Designing a minibinder for a STAS/SEC14 protein

A phenylalanine sits on one of the target's helices, beside a valine and a turn or two from an aspartate and an arginine. It marks one end of a site that runs across several loops to a pair of glutamates. The target is a STAS/SEC14 domain-containing protein from Thalassotalea, possibly a single domain of it, and the binder is a helical protein of 88 residues. All structures and binding effects described here are computed, not measured.

Target sequence: MNKQFSAHGYCEIEVADNIIYIDAFGPWNEEYFEILHQKLMATRGLVDQNNFGVYLQPKGEAIATVNGVTKHTAFLMQSKVKVVAINLSECDTKFVTKDLCARIYTSCDIKHQFFDDKDQAQAWLGSFIQTVD

Starting binder sequence: MPKPFDLDFDDDDDEDAAEFYELARRAYRLYQEHEELGSDESELYLLLEYAADVGRRVESEDEAKEYLRTLIRLLRIAIEELEEAEEQ

Structure prediction before any mutation:
């Protein structure tokens, strides 16, 4: 039996209009990202893989362990996500979370922007996500 | 290259700094006692290297406090995971 730790954190995922909405309550460890990645793989059929975006709302102490960051970065490098909007309005650790997200997304060549308002984040994502086939 | 005991938090908020050093010391002892349990040695050193890198970019007292509390939380998670490994 491989060594396993309890997952720290949880998320809620919804999909609408080619946007994957993620409410993510931190802090996060490697086991959390295993669960997150399984849930994200389940969304592949619900969005156009060539024309989708992610809305991320980190909540609470939205920080991650080093092994968690490594695991998530590897997952994102194999994904087709091109754009992520991050709403920091409910994040208690805005400086650290902003730095963490910027490091991850920049390393994966993923376009990203930070917001304090959901409507502004959605509008920004909409400028990259075409509604026509 | 950061060392575990060379983090210099020379500020007036001694309670958080003392907590950080106490937790870091405990994490290091647990790591030394149980290094076969899990982690290559890199997890703790990578956390401290990340901490030093972010600390160089901190530009305000509020950012410094947020950063220190983040480190404390991550160290507590690391300690908790090492303790879970001991139960096996």
């Amino acid at each position: 039996m491989n060594k396993q730790f309890s997952a720290h954190g949880y998320c809620e995922i919804e999909v609408a209009d080619n946007i994957i909405y993620i409410d993510a309550f931190g802090p996060w460890n490697e086991e959390y990202f295993e669960i997150l990645h399984q849930k994200l793989m389940a969304t592949r059929g619900l969005v156009d893989q060539n024309n989708f975006g992610v809305y991320l709302q980190p909540k609470g102490e939205a920080i991650a362990t080093v092994n968690g960051v490594t695991k998530h970065t590897a997952f994102l490098m194999q994904s087709k996500v091109k754009v992520v909007a991050i709403n920091l309005s409910e994040c208690d650790t805005k400086f650290v979370t902003k730095d963490l997200c910027a490091r991850i997304y920049t390393s994966c060549d993923i376009k990203h922007q930070f917001f304090d308002d959901k409507d502004q984040a959605q509008a920004w994502l909409g400028s990259f996500i075409q509604t026509v086939d | 290259m950061p060392k575990p005991f060379d983090l210099d938090f020379d500020d007036d908020d001694d309670e958080d700094a003392a907590e950080f050093y106490e937790l870091a010391r405990r994490a290091y002892r647990l790591y030394q006692e149980h290094e076969e349990l899990g982690s290559d040695e890199s997890e703790l050193y990578l956390l401290l290297e990340y901490a030093a890198d972010v600390g160089r970019r901190v530009e305000s007292e509020d950012e410094a406090k947020e950063y220190l509390r983040t480190l404390i939380r991550l160290l507590r998670i690391a300690i908790e995971e090492l303790e879970e490994a001991e139960e096996q």

Each round mutates the parent, meaning the best binder so far, and is judged against it.

The first round combines Tyr50Arg in the binder's second helix with Arg73Phe, Ile77Leu and Glu80Asp in its third. Tyr50 grazes the target's Val96, Asp99, Leu100 and Arg103. Arg73 lies against target Pro27 and Ile63 and forms a salt bridge with Glu61, Ile77 rests on target His8 and Pro27, and Glu80 brushes that histidine. Suppose all four mutations were present: would this be a poorer binder? Yes, a poorer one is predicted, and no reliable bound structure emerges. Giving up the salt bridge may contribute, but the four effects cannot be separated.

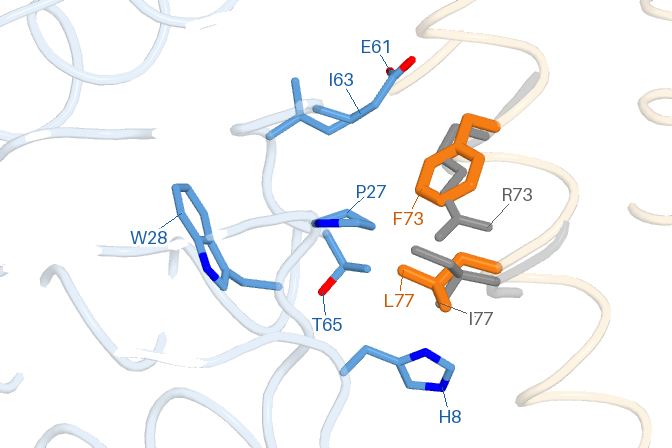
Ile77Leu and Arg73Phe near target His8, Pro27, Glu61 and Ile63, with old side chains gray, new ones orange and target residues blue. Only one of the repeated predictions is pictured each time, with dashes for its possible hydrogen bonds; the description keeps to bonds found in a majority of the models.

Next comes Glu63Leu, in the third helix, where the glutamate lies against the target's Phe95. Does it raise, lower or preserve binding? It lowers predicted binding, and the binder's placement becomes uncertain. Leucine would seem a natural partner for an aromatic ring, so the contacts do not explain this result.

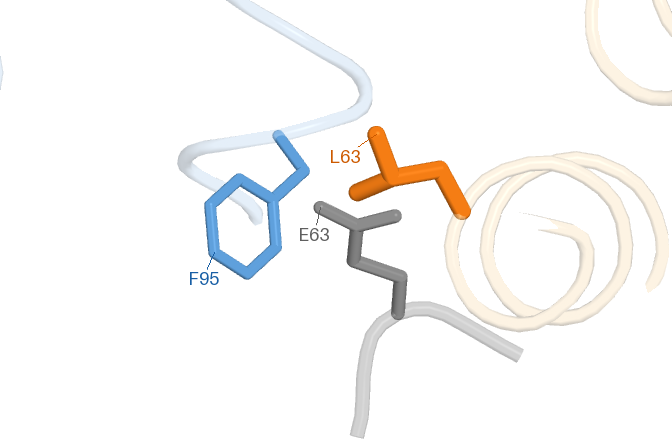
Glu63Leu beside target Phe95.

One turn along, the binder's Glu66 touches target Thr93 and Phe95 and hydrogen bonds to the backbone of Lys94, Phe95 and Val96. After Glu66Trp, does binding go down? Yes, it is predicted to fall, with no dependable model of the complex. A carboxylate is well suited to accepting hydrogen bonds from the exposed backbone at the start of a helix, and tryptophan presumably cannot take over that job.

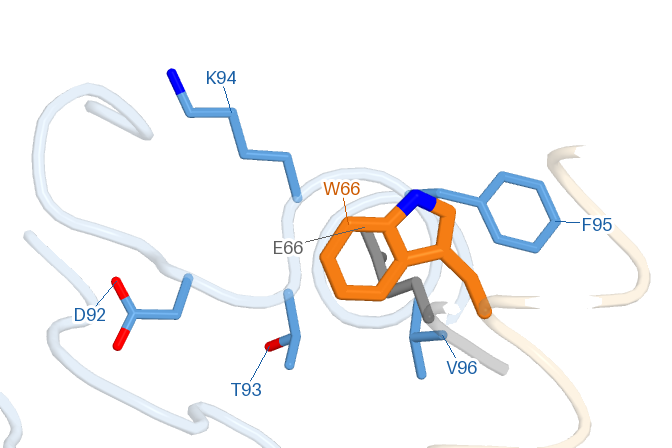
Glu66Trp beside target Thr93, Lys94, Phe95 and Val96.

Glu36, in the binder's first helix, has no steady contact with the target. Is Glu36Asn bad news for binding? No, the prediction is neutral. The asparagine only skims the target's Met1, so this position probably lies too far out to matter. The starting design remains the parent.

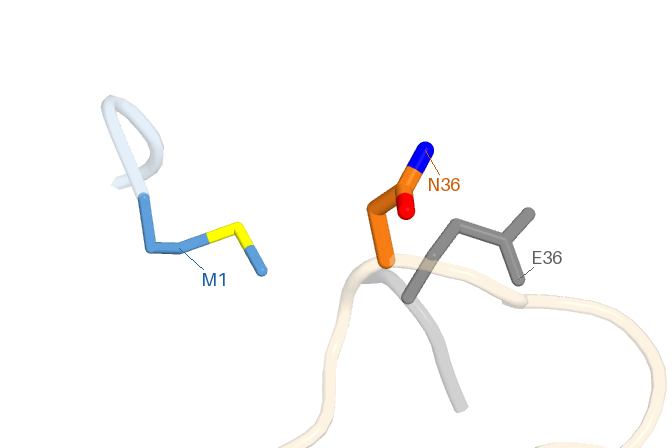
Glu36Asn near target Met1.

Late in the third helix, Glu81 rests on the target's Phe5 and hydrogen bonds to Asn29, close to the like charge of Glu31. Is Glu81Arg worth making? Probably, yes: a gain in binding is predicted. The arginine keeps the Phe5 contact and forms salt bridges with target Glu30 and Glu31, apparently turning repulsion into attraction. Nearby, binder Glu84 gains a hydrogen bond to target Ser6, and binder Ala85 reaches target Lys3 and Phe5. This design becomes the parent.

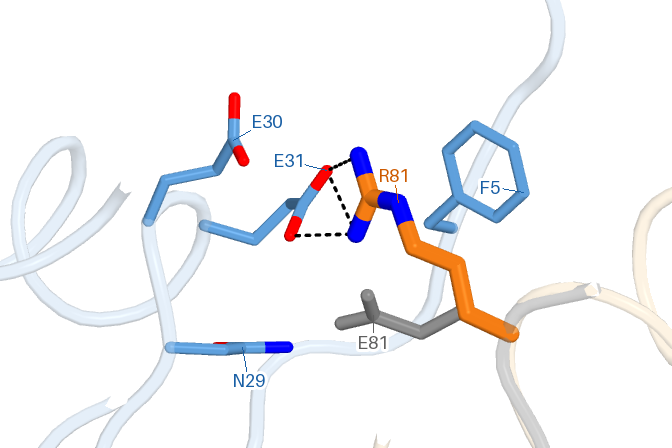
Glu81Arg among target Phe5, Asn29, Glu30 and Glu31.

The binder's Thr70, midway along the third helix, nestles against target Ile63 and Val96. Does Thr70Lys compromise recognition? Yes, predicted recognition drops sharply, and no convincing complex forms. A long, charged side chain probably fits badly between these two hydrophobic residues.

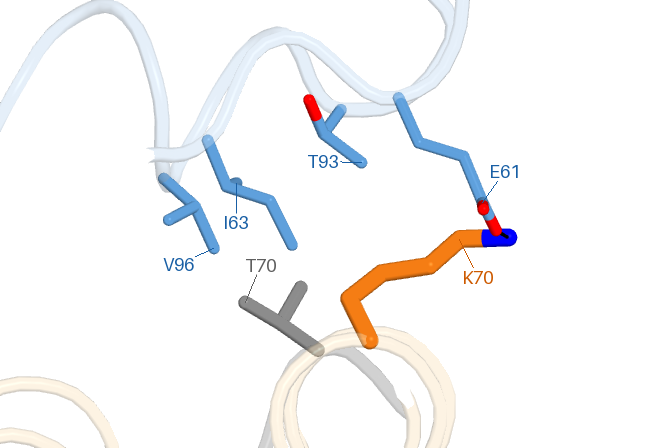
Thr70Lys near target Glu61, Ile63, Thr93 and Val96.

Glu63Leu now returns on the parent carrying Arg81, where the glutamate still touches the target's Phe5-distant aromatic residue, Phe95. Would the binder be poorer for it this time? Yes, far poorer by prediction, again without a trustworthy bound structure. The new salt bridges at the other end of the helix evidently do not make this mutation tolerable.

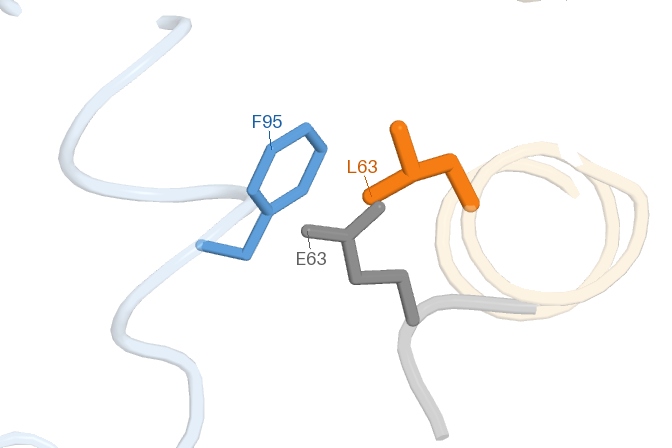
Glu63Leu on the Arg81 parent, beside target Phe95.

The next round pairs Leu74Arg with Arg81Lys. The binder's Leu74 covers target Ile63, Ala64 and Thr65, while Arg81 holds Phe5 and the two glutamates. Does the pair raise, lower or preserve binding? It lowers predicted binding greatly, leaving the placement unresolved. A charge on a largely nonpolar patch is a plausible cause, though the shorter reach of lysine could matter too.

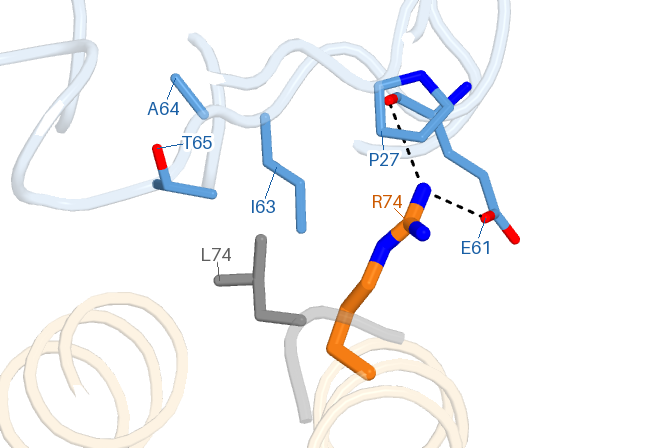
Leu74Arg near target Ile63, Ala64 and Thr65.

Arg81Leu puts a purely hydrophobic side chain where arginine touches the target's Phe5, Glu30 and Glu31. Does binding go down? Yes, steeply in the prediction, and no reliable complex is found. Leucine could suit the phenylalanine, but it offers the polar residues neither charge nor hydrogen bonds, which likely explains the loss.

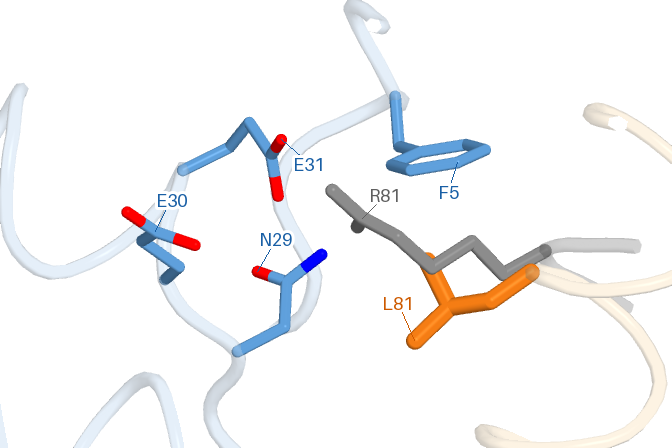
Arg81Leu among target Phe5, Asn29, Glu30 and Glu31.

Arg73Phe is now tried alone, replacing the arginine that lies on target Pro27 and Ile63 and pairs with Glu61. Is that bad news? Yes, binding is expected to suffer. The ring touches target His8, Pro27, Trp28, Ile63 and Thr65, but the salt bridge is gone. Neighbors shift as well: binder Leu74 leaves target Ile63, and binder Ile77 trades target Pro27 for Thr65. Broader packing apparently does not repay the lost charge pair and the disturbance.

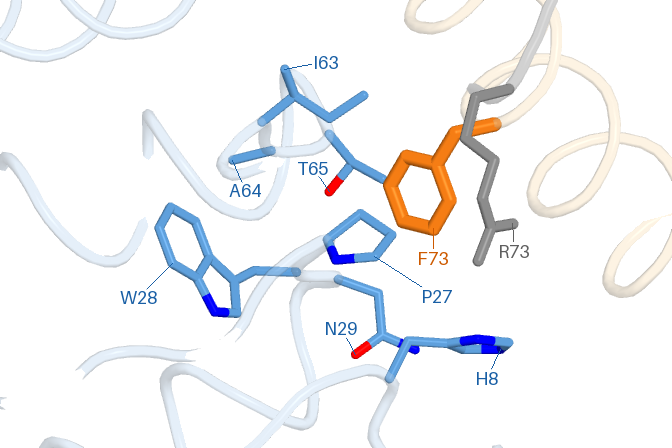
Arg73Phe among target His8, Pro27, Trp28, Ile63 and Thr65.

Arg81Tyr comes together with Gln88Glu. Arg81 bridges to the target's glutamate pair, and Gln88, at the binder's tail, touches target Lys3 and Gln4 and hydrogen bonds to the latter's backbone. Are these worth making? Probably not, as binding is predicted to fall. Tyrosine keeps target Phe5 and hydrogen bonds to Asn29 and Glu31, but cannot form salt bridges. The new Glu88 merely brushes target Met1. Either loss could be responsible.

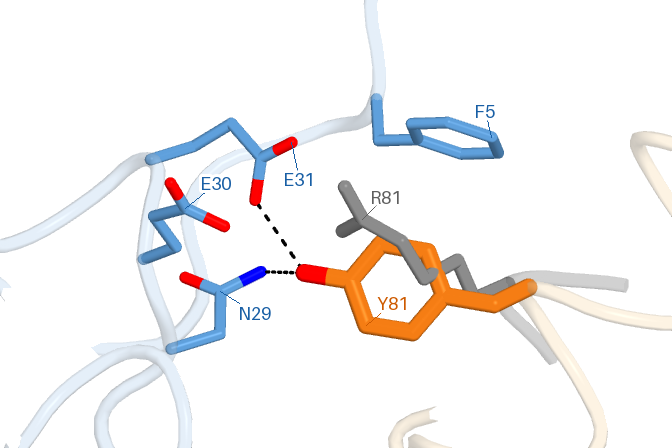
Arg81Tyr among target Phe5, Asn29, Glu30 and Glu31.

Asp53Glu and Glu63Tyr follow. Asp53, in the second helix, forms a salt bridge with the target's Arg103, and Glu63 borders its Phe95. Do they compromise recognition? Yes, severely according to the model, which gives no dependable placement. Since Asp53Glu keeps its charge and position 63 has already fared badly with leucine, suspicion falls on the tyrosine, though this round cannot prove it.

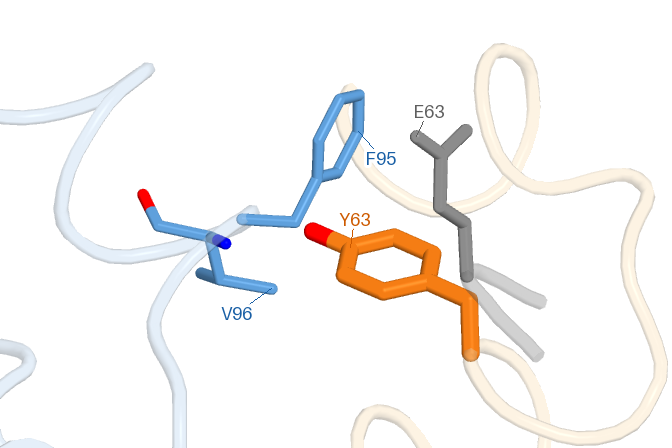
Glu63Tyr beside target Phe95 and Val96.

Leu46Arg and Arg57Lys both lie in the second helix. Leu46 rests on the target's Val66, while Arg57 pairs with its Asp99 but sits near the positive Arg103. Suppose both were present: would the binder be poorer? No, it is predicted to be better. Arg46 still contacts target Val66 and adds hydrogen bonds to target Asn67 and Thr70. Lys57 keeps both the salt bridge and the like-charged neighbor. The added hydrogen bonds are a plausible source of the gain, but neither mutation is tested alone. Both are carried forward.

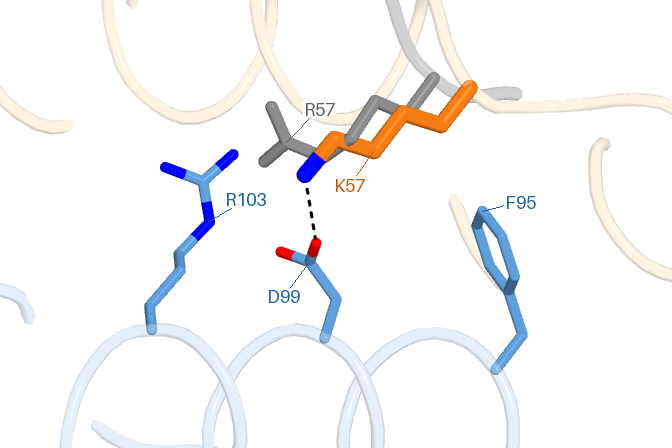
Arg57Lys near target Phe95, Asp99 and Arg103.

Now Asp53Glu appears by itself, lengthening the side chain that pairs with the target's Arg103. Does it raise, lower or preserve binding? It roughly preserves predicted binding. The salt bridge survives, while binder Tyr67 gains contact with target Val96 and binder Val54 and Val58 slip off target Phe95. Either acid seems to serve, which strengthens the earlier suspicion of Glu63Tyr. The parent is unchanged.

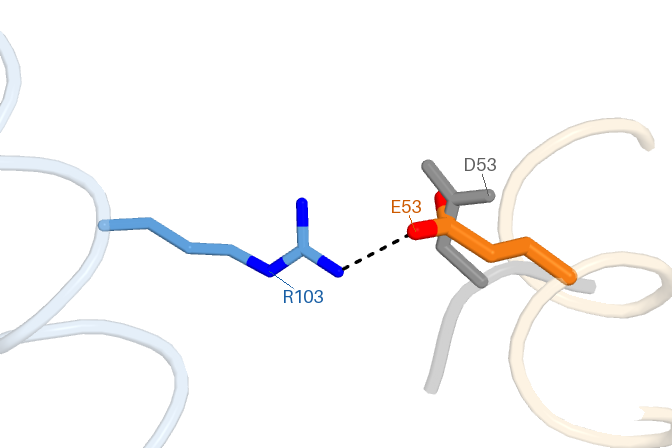
Asp53Glu beside target Arg103.

Arg81Glu restores the original residue where arginine meets the target's Phe5, Glu30 and Glu31. Does binding go down? Yes, a decline is predicted. The glutamate regains its hydrogen bond to target Asn29 but again faces the like charge of Glu31, and binder Ala85 loses target Lys3 and Phe5. The reversal supports the inference that positive charge suits this spot.

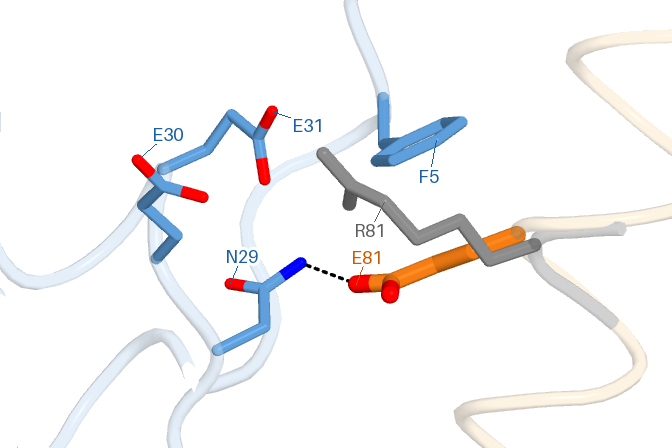
Arg81Glu among target Phe5, Asn29, Glu30 and Glu31.

Asp53Trp is paired with Gln88Glu. The aspartate bridges to target Arg103, and the glutamine touches target Lys3 and bonds to the backbone of Gln4. Is this bad news? Yes, predicted binding suffers badly, and no credible complex remains. Tryptophan removes a charge pair and adds bulk, but Gln88Glu has now appeared in two losing designs and may share the blame.

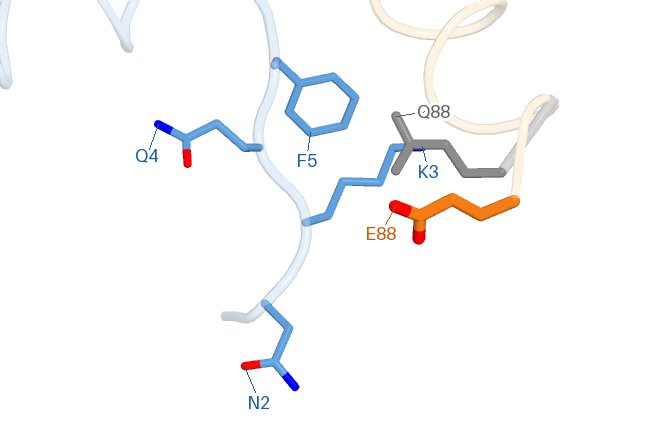
Gln88Glu near target Asn2, Lys3, Gln4 and Phe5.

The next round combines Asp53Glu, Tyr67Val, Thr70Ser and Ala85Leu. Asp53 pairs with target Arg103, Tyr67 only grazes target Phe95 and Val96, and Thr70 sits on target Ile63 and Val96. Ala85 touches target Lys3 and Phe5, with a backbone hydrogen bond to the lysine. Is the set worth making? Probably, yes: binding is predicted to rise. Val67 now packs against target Phe95 and Val96, while Glu53, Ser70 and Leu85 keep their partners, though that backbone bond goes. Binder Tyr50 also gains a hydrogen bond to target Asp99 and contact with Leu100. Smaller side chains at 67 and 70 may let the helix seat better, but the credit belongs to the group. This is the new parent.

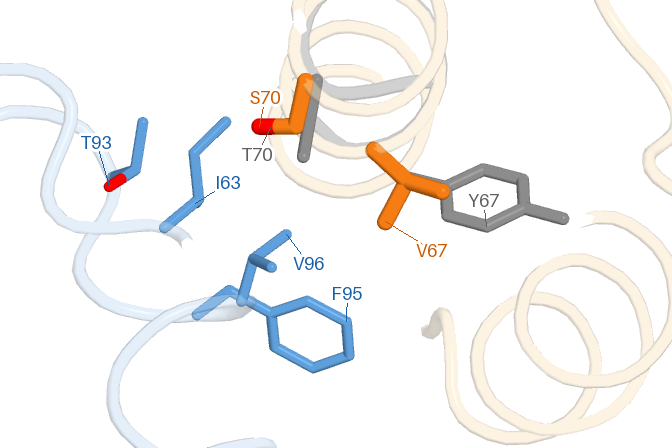
Thr70Ser and Tyr67Val near target Ile63, Thr93, Phe95 and Val96.

Val67Ala, Ser70Asp, Arg73Asn and Leu74Ala all fall in the middle of the third helix. The old residues cover target Phe95, Val96, Pro27 and the stretch from Ile63 to Thr65, with Arg73 bridging to Glu61. Do these mutations compromise recognition? Yes, the predicted loss is large, and the binder has no reliable placement. Together they trim hydrophobic packing, remove a salt bridge and put an acid against nonpolar residues, any of which could hurt.

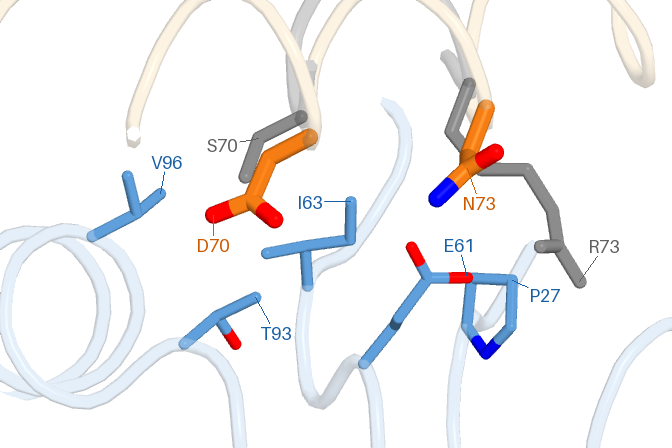
Ser70Asp and Arg73Asn, with the variant laid onto the earlier design's pose, near target Pro27, Glu61, Ile63, Thr93 and Val96.

Val58, in the binder's loop between the second and third helices, touches the target's Phe95. Suppose Val58Ala were present: would the binder be poorer? No, a better one is predicted. Alanine still reaches the ring, and binder Val54 regains contact with it, although binder Tyr50 loses its links to target Asp99 and Leu100. The smaller side chain may let the phenylalanine settle more comfortably. The mutation is kept.

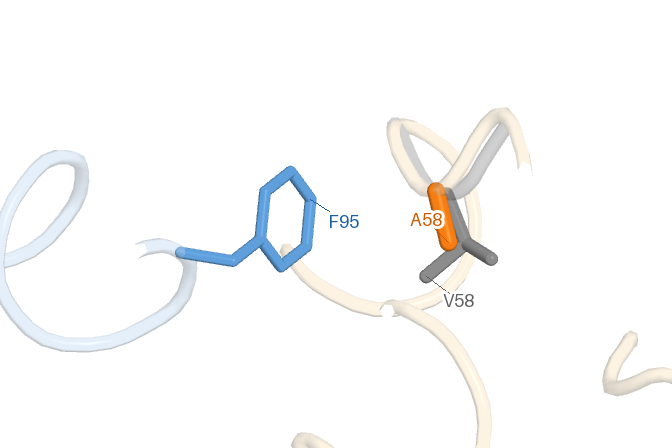
Val58Ala beside target Phe95.

That design is the best overall, with a confidently modelled interface and far better predicted binding than the start. It carries Leu46Arg, Asp53Glu, Arg57Lys, Val58Ala, Tyr67Val, Thr70Ser, Glu81Arg and Ala85Leu.

Final binder sequence: MPKPFDLDFDDDDDEDAAEFYELARRAYRLYQEHEELGSDESELYRLLEYAAEVGRKAESEDEAKEVLRSLIRLLRIAIERLEELEEQ

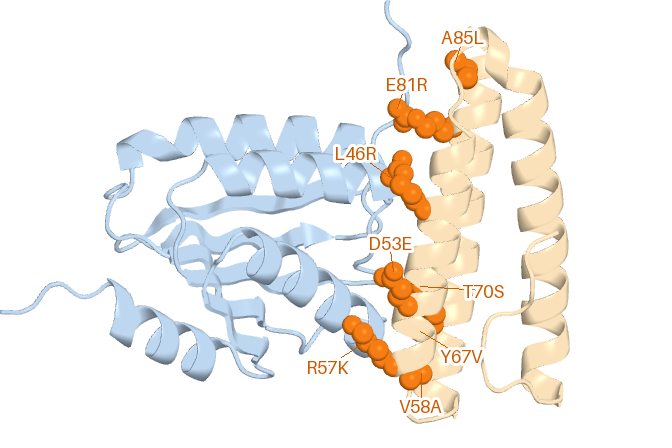
The final complex, with the target pale blue, the binder pale orange and side chains that differ from the start shown as orange spheres.

What does this target want from a binder? Around its Phe95 and Val96, the predictions favor compact side chains at binder positions 54, 58, 67 and 70, with glutamate at 63 and another at 66 to bond to the target's backbone. Across the central loops, they favor hydrophobic Leu74 and Ile77 on the binder, with Arg73 reaching target Glu61.

Elsewhere they favor matched polar partners: arginine at 81 for target Glu30 and Glu31, an acid at 53 for target Arg103, and a base at 57 for target Asp99. Binder Arg46 packs and hydrogen bonds at target Val66 and Asn67, and Glu84, Leu85 and Gln88 hold the target's N-terminal stretch, though none of these is tested alone. The predictions argue against large hydrophobic replacements at 63, 66, 73 or 81, an acid at 81 and lysine at 70, and less certainly against charge at 74 or glutamate at 88.